# Minibinder side chains at the helix and sheet edge of an ACT domain protein

A cysteine on a helix, beside an open β-strand edge, marks this site on a bacterial ACT domain-containing protein. The starting design, a 77-residue minibinder, lays its helix over the cysteine and pairs its first strand with that edge.

Target: MPIHKQLSVFLANRPGLLARVCSVLSESNVNVLALSVHDTVDTAVVRLVLDDPMKGLLLLEREDFHVTEQEVVVLGVDNRPGILARIAQHLGRADINIEYAYCTAGKNQTSGCIVLKTGEPERALECLREFEFG

Starting binder: SEEARMRELEEILRAAIRQALKGPPVNVLFTLQSEEIKDRLLPRFLDVFEEFGDQVEYSYDAEGNEISFVIRKRPPN

Modelled complex:
């Protein structure tokens, strides 16, 4: 299913907190599909797309992390230059806003992954069916 | 310090790679968005992947203030 629940873990930028998030993930049976770090001088946000987000939320909250949940669209895409720009143009034609995205177009692989945060995930997914993925 | 922060970011990348290795053979996406240390951090991240040798395949992109990896455990021979 391409619509997933993402967890956002809000951390003060203090030594050891990222390591504790890593420890929670490594000690669990929860599989990580995507991990994104937005690092600033004062804070970090770790975004996680997990195969079992309810279990992930429970484990992280038991460790006293502040965690929120969002719906995101997760897409497999062909490794083509500018794939994110093309997706953004396609969604822009439908007047669908992208709040943020994270992705790669790796030179050593034929496919990549994109995680999109939008207020209209169902509309975005329908819009992107017309966009050809390899 | 900046150096200590870079080491912590290396550790979360190691954690992502370890997660990819212990899970099913599917793509794991790792990204980092950071304006201040991006140019210095990419070579370090590539060195981290060298620690895992041929256990893991990856591709990456580094544009603007973002570094992205697609990580996949190498299938058995």
């Amino acid at each position: 299913m391409p619509i997933h629940k993402q967890l956002s873990v809000f951390l003060a930028n203090r030594p050891g907190l990222l390591a504790r998030v890593c420890s929670v993930l490594s000690e669990s049976n929860v599989n990580v599909l995507a991990l994104s770090v937005h690092d600033t001088v004062d804070t970090a946000v770790v975004r996680l797309v997990l195969d079992d987000p309810m279990k992930g939320l429970l484990l992280l909250e038991r460790e006293d992390f502040h965690v929120t949940e969002q719906e995101v669209v997760v897409l497999g895409v062909d490794n083509r230059p500018g794939i994110l720009a093309r997706i953004a143009q396609h969604l822009g034609r439908a007047d669908i806003n992208i709040e943020y995205a994270y992705c790669t177009a790796g030179k050593n692989q034929t496919s990549g992954c994109i995680v999109l945060k939008t207020g209209e995930p169902e509309r975005a997914l329908e819009c992107l069916r017309e966009f050809e993925f390899g | 310090s900046e150096e200590a922060r870079m080491r912590e970011l290396e550790e979360i990348l190691r954690a992502a790679i370890r997660q990819a290795l212990k899970g099913p053979p599917v793509n794991v996406l790792f990204t980092l968005q950071s304006e201040e240390i991006k140019d210095r951090l990419l070579p370090r991240f590539l060195d981290v992947f060298e620690e895992f040798g041929d256990q893991v395949e990856y591709s990456y992109d580094a544009e603007g203030n973002e570094i992205s990896f697609v990580i996949r455990k190498r299938p058995p021979n």

All structures and effects on binding described here are computed predictions, not measurements.

## Mutant 1: Leu32Phe and Tyr60Arg

Leu32Phe enlarges a binder loop residue resting on target Val37, and Tyr60Arg replaces a second-strand residue that grazes target Lys107. The pair ranks lower than the start, which remains the current lead. Phe32 leaves target Val37 and only brushes Asp39, so the ring may fit poorly where leucine sat.

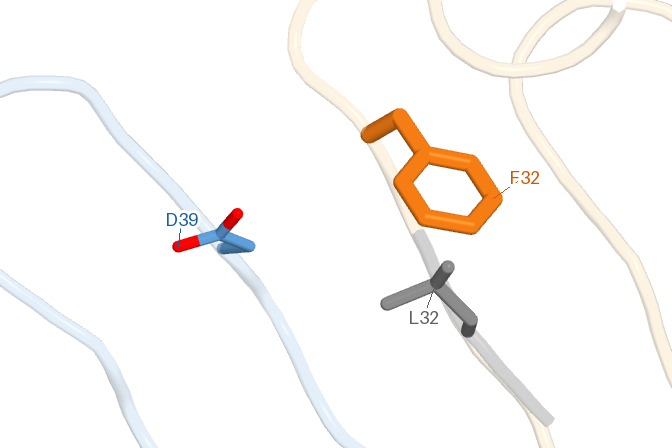
Leu32Phe near target Asp39, with the old binder superimposed on the new pose, the old side chain gray, the new one orange and the target blue. In every panel, a dashed line is a polar contact in that particular model; only those that persist from model to model count as bonds in the text.

## Mutant 2: Arg18Asn and Ser59Glu

Arg18Asn changes a helix residue with no lasting target contact, and Ser59Glu a second-strand residue lying against target Gly106. Predicted affinity increases, and this becomes the current lead. The binder shifts, and Glu59 hydrogen-bonds to target Gln109 and Thr110. Glutamate's reach plausibly suits this polar loop, though neither mutation is tested alone.

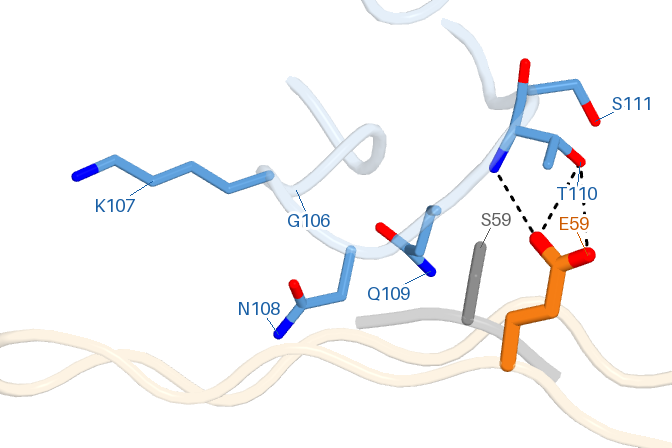
Ser59Glu beside target residues Gly106 through Ser111.

## Mutant 3: Glu8Met and Tyr60Leu

Glu8Met removes a helix carboxylate that touches target Pro15 and hydrogen-bonds to the Gly16 backbone. Tyr60Leu replaces a ring skimming target Asn108 and Gln109. The mutant scores far below the current lead. Met8 lies against target Asn13 and Ala44 instead, and losing the polar anchor is a likely cost, although Leu60 may contribute.

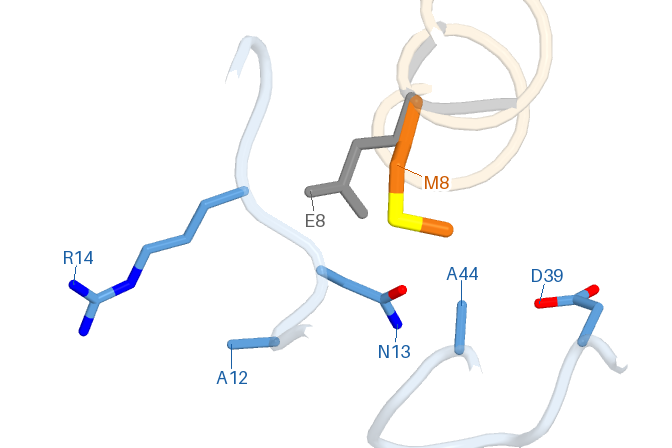
Glu8Met near target Asn13 and Ala44, with the old binder overlaid on the new pose.

## Mutant 4: Asn27Ser and Asp61Gly

Asn27Ser shortens a first-strand residue contacting target Ala34, Thr104 and Cys113. Asp61Gly removes a second-strand side chain that meets target Gly106 and Asn108. Predicted binding is about unchanged, and neither is kept. Ser27 retains the backbone bonds to target Leu33 and Leu35, which may matter more than the lost side-chain bonds.

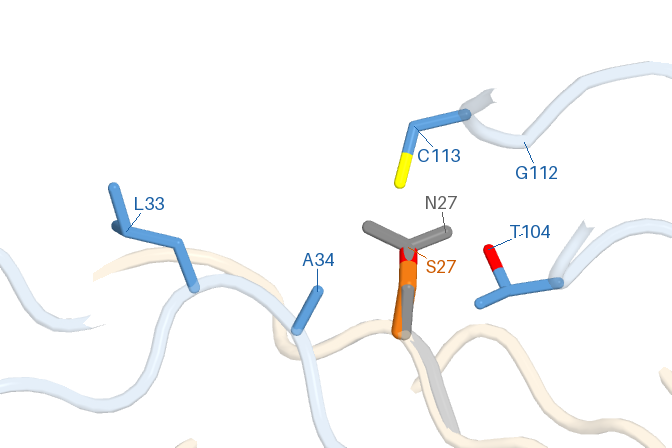
Asn27Ser among target Leu33, Ala34, Thr104 and Cys113.

## Mutant 5: Glu8Pro and Leu9Ser

In the binder helix, Glu8Pro replaces the partner of target Pro15 and Gly16, and Leu9Ser that of target Leu18. Together they are predicted to impair binding severely. Pro8 touches target Leu18 but makes no bond to Gly16, while Ser9 scarcely reaches target Asp39. Proline may also distort the helix, compounding the loss of polar and hydrophobic contacts.

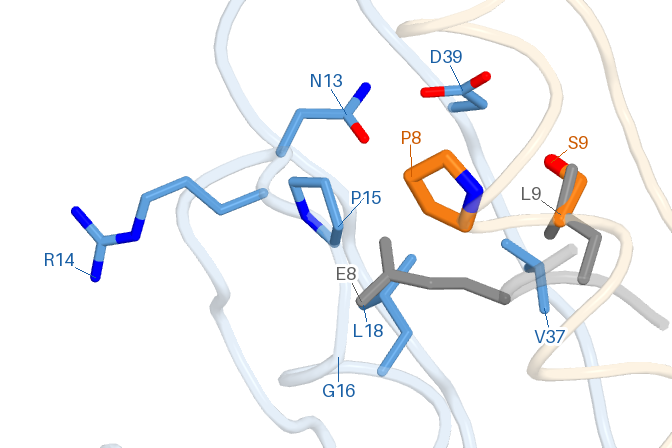
Glu8Pro and Leu9Ser near target Pro15, Gly16, Leu18 and Asp39.

## Mutant 6: Leu9Arg and Gln19Leu

Leu9Arg puts a charge where the helix meets target Leu18, and Gln19Leu removes an amide bonded to the backbones of target Val30 and Val32. Predicted affinity decreases sharply. Arg9 forms a salt bridge with target Asp39, and Leu19 meets target Cys22, Ser26 and Val32. However, the binder moves and its Glu8 releases target Gly16, so the new contacts apparently cannot repay the lost hydrogen bonds.

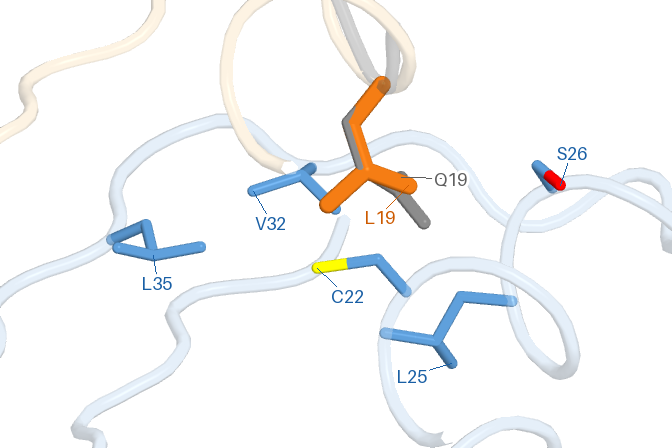
Gln19Leu near target Cys22, Ser26 and Val32, with the old binder overlaid on the new pose.

## Mutant 7: Ile12Val and Asp61Gln

Ile12Val trims a helix residue against target Leu18 and Cys22, while Asp61Gln neutralizes the side chain contacting target Gly106 and Asn108. This mutant ranks higher and becomes the current lead. Val12 keeps both contacts, and Gln61 keeps only target Gly106. Binder Asn27 and Gln33 gain hydrogen bonds, hinting at better seating along the sheet edge, but the contacts offer no clear cause.

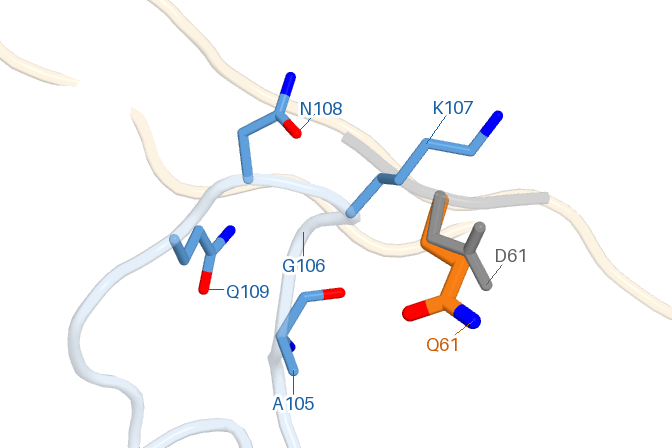
Asp61Gln beside target residues Ala105 through Gln109.

## Mutant 8: Phe30Ala and Tyr60Ser

Phe30Ala removes a first-strand ring from target Val37, and Tyr60Ser removes one with no persistent target contact. The combination is expected to hurt binding. Ala30 hardly reaches target Val37, suggesting lost hydrophobic cover, though either ring could also support the binder's fold.

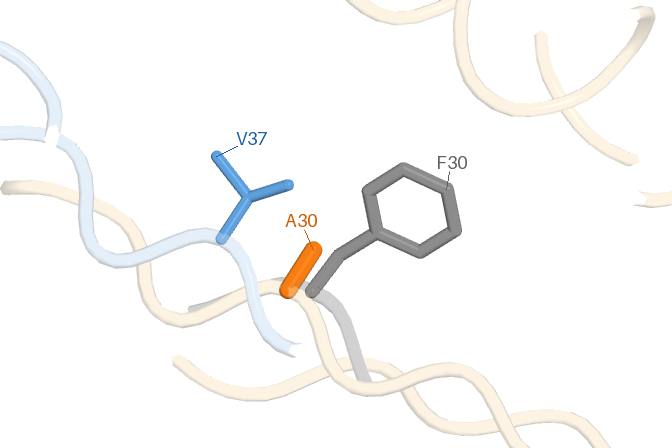
Phe30Ala opposite target Val37.

## Mutant 9: Asn27Pro and Gln61Ala

Asn27Pro alters the residue paired with target Leu33 and Leu35, and Gln61Ala shortens the one touching target Gly106. The mutant scores about level with the current lead and is set aside. Lacking a backbone NH, Pro27 loses the bonds to target Leu33, but its packing there and its remaining bond to Leu35 may compensate. Ala61 just grazes target Ala105.

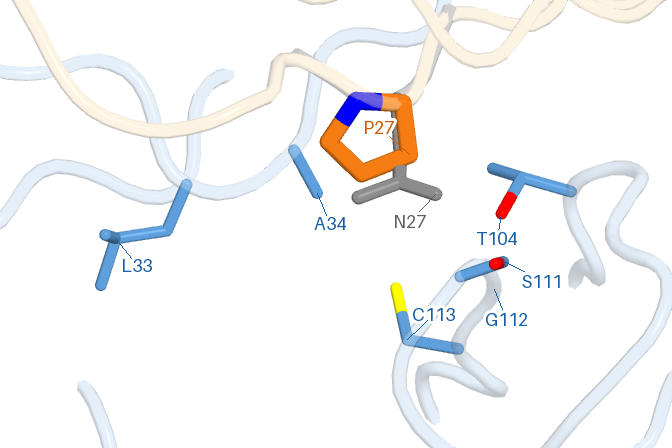
Asn27Pro among target Leu33, Ala34, Thr104 and Cys113.

## Mutant 10: Asn27Pro and Gln33Arg

The same strand mutation, Asn27Pro, now accompanies Gln33Arg, at a loop residue contacting target Asp39, Thr40 and Val41. This pair ranks lower. In a shifted pose, Arg33 makes backbone bonds with target Val37 and Asp39, and Pro27 nearly leaves the target. Since proline is tolerated in mutant 9, the altered strand pairing may be the problem.

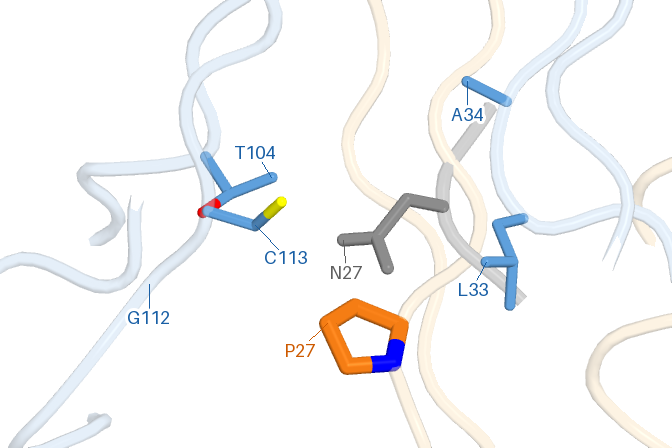
Asn27Pro with target Leu33, Ala34, Thr104, Gly112 and Cys113.

## Mutant 11: Ala15Phe and Gln61Gly

Ala15Phe enlarges a small helix residue facing target Cys22, and Gln61Gly removes the side chain on target Gly106. The pair is predicted to improve binding and becomes the current lead. Phe15 spans target Cys22, Leu25, Ser26, Val32 and Leu35, probably filling a largely hydrophobic groove between helix and strand. Gly61 may also help, since its backbone bonds to target Gln109 and binder Glu59 regains its bonds to target Thr110.

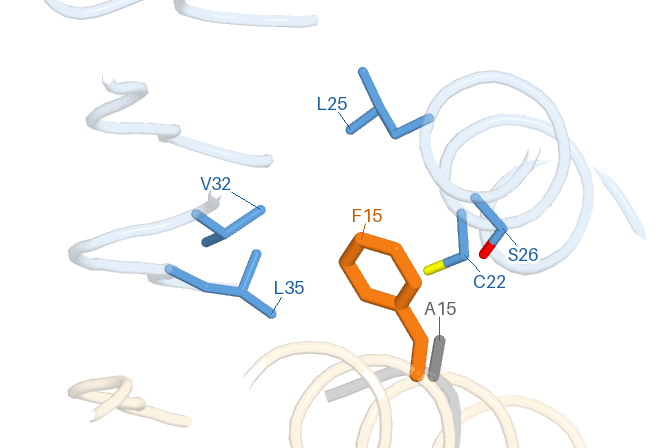
Ala15Phe among target Cys22, Leu25, Ser26, Val32 and Leu35.

## Mutant 12: Pro25Lys and Gln33Arg

Pro25Lys changes a loop residue grazing target Val32 and Leu33, and Gln33Arg one resting on target Thr40 and Val41. Predicted affinity holds steady, so the current lead stays. Lys25 remains peripheral. Arg33 adds a salt bridge to target Asp39, whose benefit may be offset by the cost of stripping water from both charges.

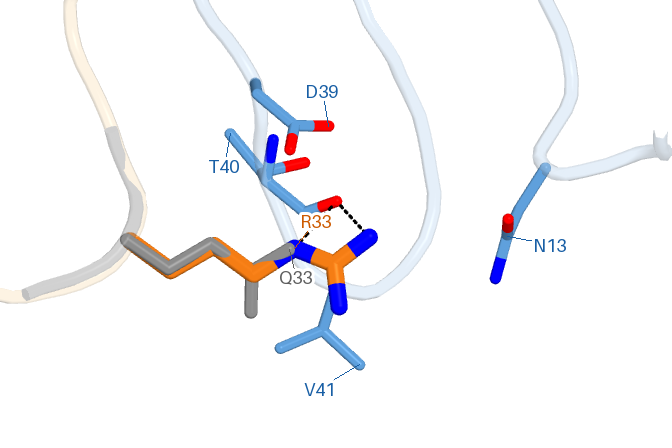
Gln33Arg near target Asp39, Thr40 and Val41.

## Mutant 13: Phe30Met and Gln33Tyr

Phe30Met swaps the ring on target Val37 for a flexible chain, while Gln33Tyr replaces the amide beside target Thr40 and Val41. The ranking is about the same, and neither is adopted. Both new side chains keep those packing partners, suggesting that binder position 30 can use hydrophobic bulk without an aromatic ring.

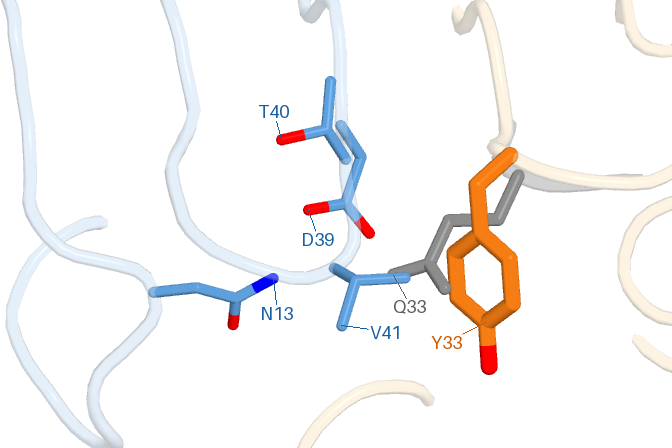
Gln33Tyr near target Asp39, Thr40 and Val41.

## Mutant 14: Phe15Lys and Phe69Tyr

Phe15Lys replaces the ring in the groove by target Cys22, and Phe69Tyr adds a hydroxyl to a third-strand residue brushing target Gln109. The mutant ranks far lower. Lys15 contacts target Cys22 and Ser23 but abandons the rest of the groove, which presumably disfavors a charge. Tyr69 makes only marginal contacts, so lysine is the likelier cause.

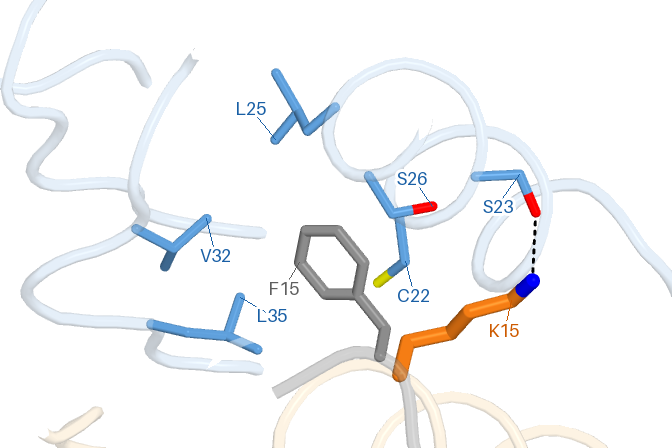
Phe15Lys with target Cys22, Ser23, Leu25, Val32 and Leu35.

## Mutant 15: Asn27Pro and Tyr60Ser

Asn27Pro again changes the strand partner of target Leu33 and Leu35, with Tyr60Ser at a residue skimming target Asn108 and Gln109. Predicted affinity decreases. Pro27 loses its strand pairing, as in mutant 10, and Ser60 has no stable contact. Proline seems to make the pairing fragile, although losing the tyrosine may also matter.

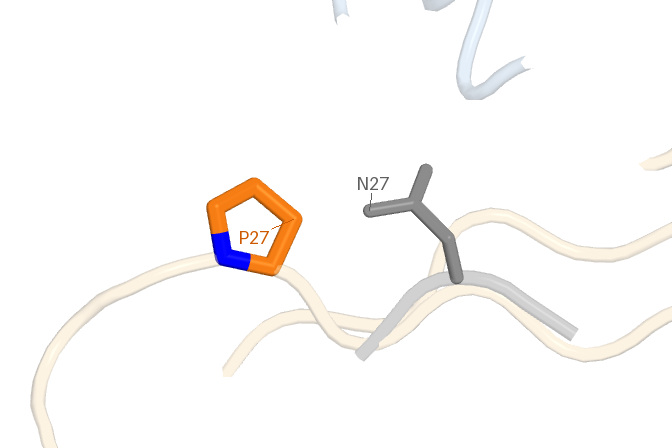
Asn27Pro, with the old binder overlaid on the new pose and no target residue near enough to draw.

## Mutant 16: Ala16Phe and Val26Leu

Ala16Phe enlarges a helix residue that just reaches target Leu35, and Val26Leu lengthens a first-strand residue on target Val32. These are expected to hurt binding greatly. Phe16 meets target Cys22, Val32 and Leu35, while binder Phe15 loses the latter two, so the rings appear to compete for one groove. Leu26 adds contact with target Leu33 and could worsen the crowding.

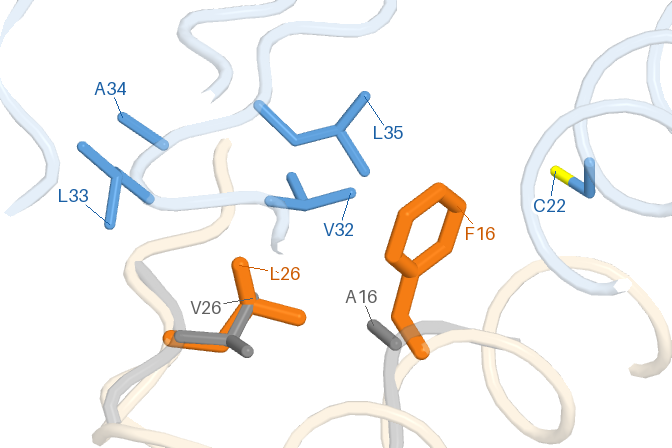
Val26Leu and Ala16Phe near target Cys22, Val32, Leu33 and Leu35.

## Mutant 17: Arg5Pro and Gln33Leu

Arg5Pro removes an early helix side chain that bonds to target Asn13 and Asp39, and Gln33Leu replaces the amide on target Thr40 and Val41. No clear change in binding is predicted, and the current lead stands. Pro5 has no lasting target contact, while Leu33 keeps the packing. The arginine's salt bridge seems dispensable in this combination.

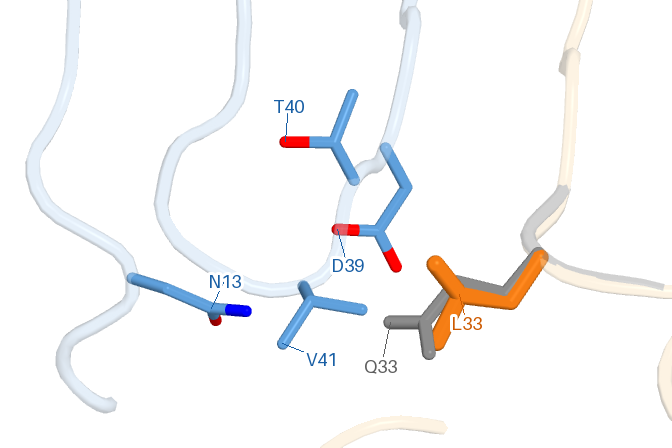
Gln33Leu near target Asp39, Thr40 and Val41.

## Mutant 18: Leu29Phe and Phe69Tyr

Leu29Phe enlarges a first-strand residue against target Ser36 and Tyr102, and Phe69Tyr modifies the ring near target Gln109. The mutant scores on a par with the current lead and is not kept. Phe29 preserves the strand pairing and also reaches target Cys103, Thr104 and Cys113. Binder Asn27 loses its bond to target Thr104, perhaps cancelling the gain.

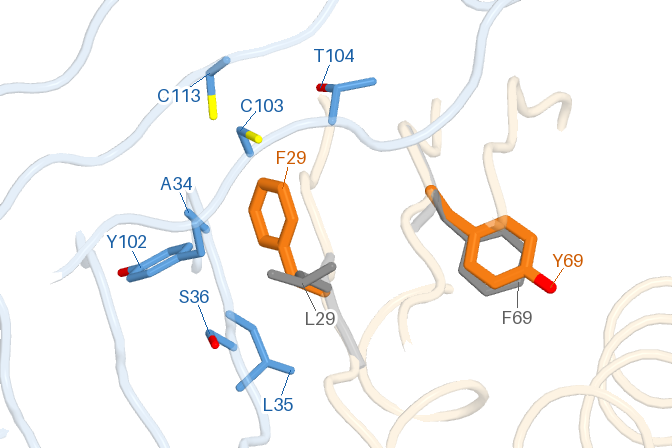
Leu29Phe and Phe69Tyr with target Ser36, Tyr102, Cys103, Thr104 and Cys113.

## What the target wants

The best design is mutant 11, which carries Ile12Val, Ala15Phe, Arg18Asn, Ser59Glu and Asp61Gly relative to the start. It ranks far higher than the start, and its interface is predicted with confidence.

Final binder: SEEARMRELEEVLRFAINQALKGPPVNVLFTLQSEEIKDRLLPRFLDVFEEFGDQVEYEYGAEGNEISFVIRKRPPN

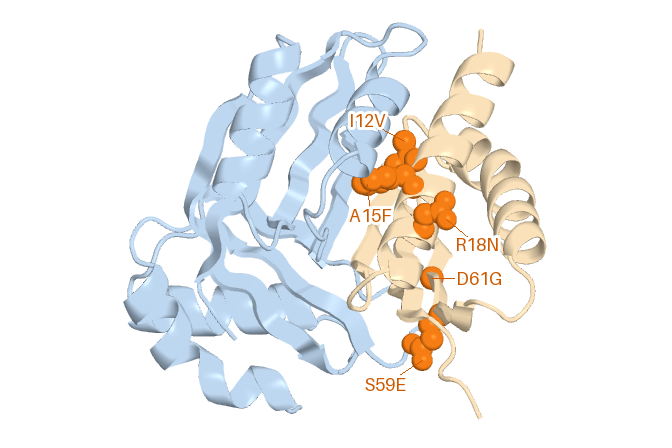
The final complex, with the target pale blue, the binder pale orange and side chains that differ from the start as orange spheres.

The predictions favor a binder that extends the target's sheet, with the backbones of binder residues 27, 29 and 31 paired along target Leu33 to Asp39. On the binder helix, they favor glutamate at 8 to accept backbone hydrogen bonds from target Gly16 through Ala19, a compact hydrophobe at 12, phenylalanine at 15 in the groove beside target Cys22, and glutamine at 19 for the backbone of target Val32. A sizable hydrophobe at binder position 30 covers target Val37, while binder Glu59 and Gly61 engage target Thr110 and Gln109. Binder position 33 accepts varied side chains.

Because the mutations come in pairs, these assignments are inferences. The predictions argue against a charge at binder position 15, a second ring at 16, alanine at 30, phenylalanine at 32, and replacing Glu8 or Leu9. Proline at 27 is risky, and every mutant lacking binder Tyr60 ranks lower, which its sparse contacts do not explain.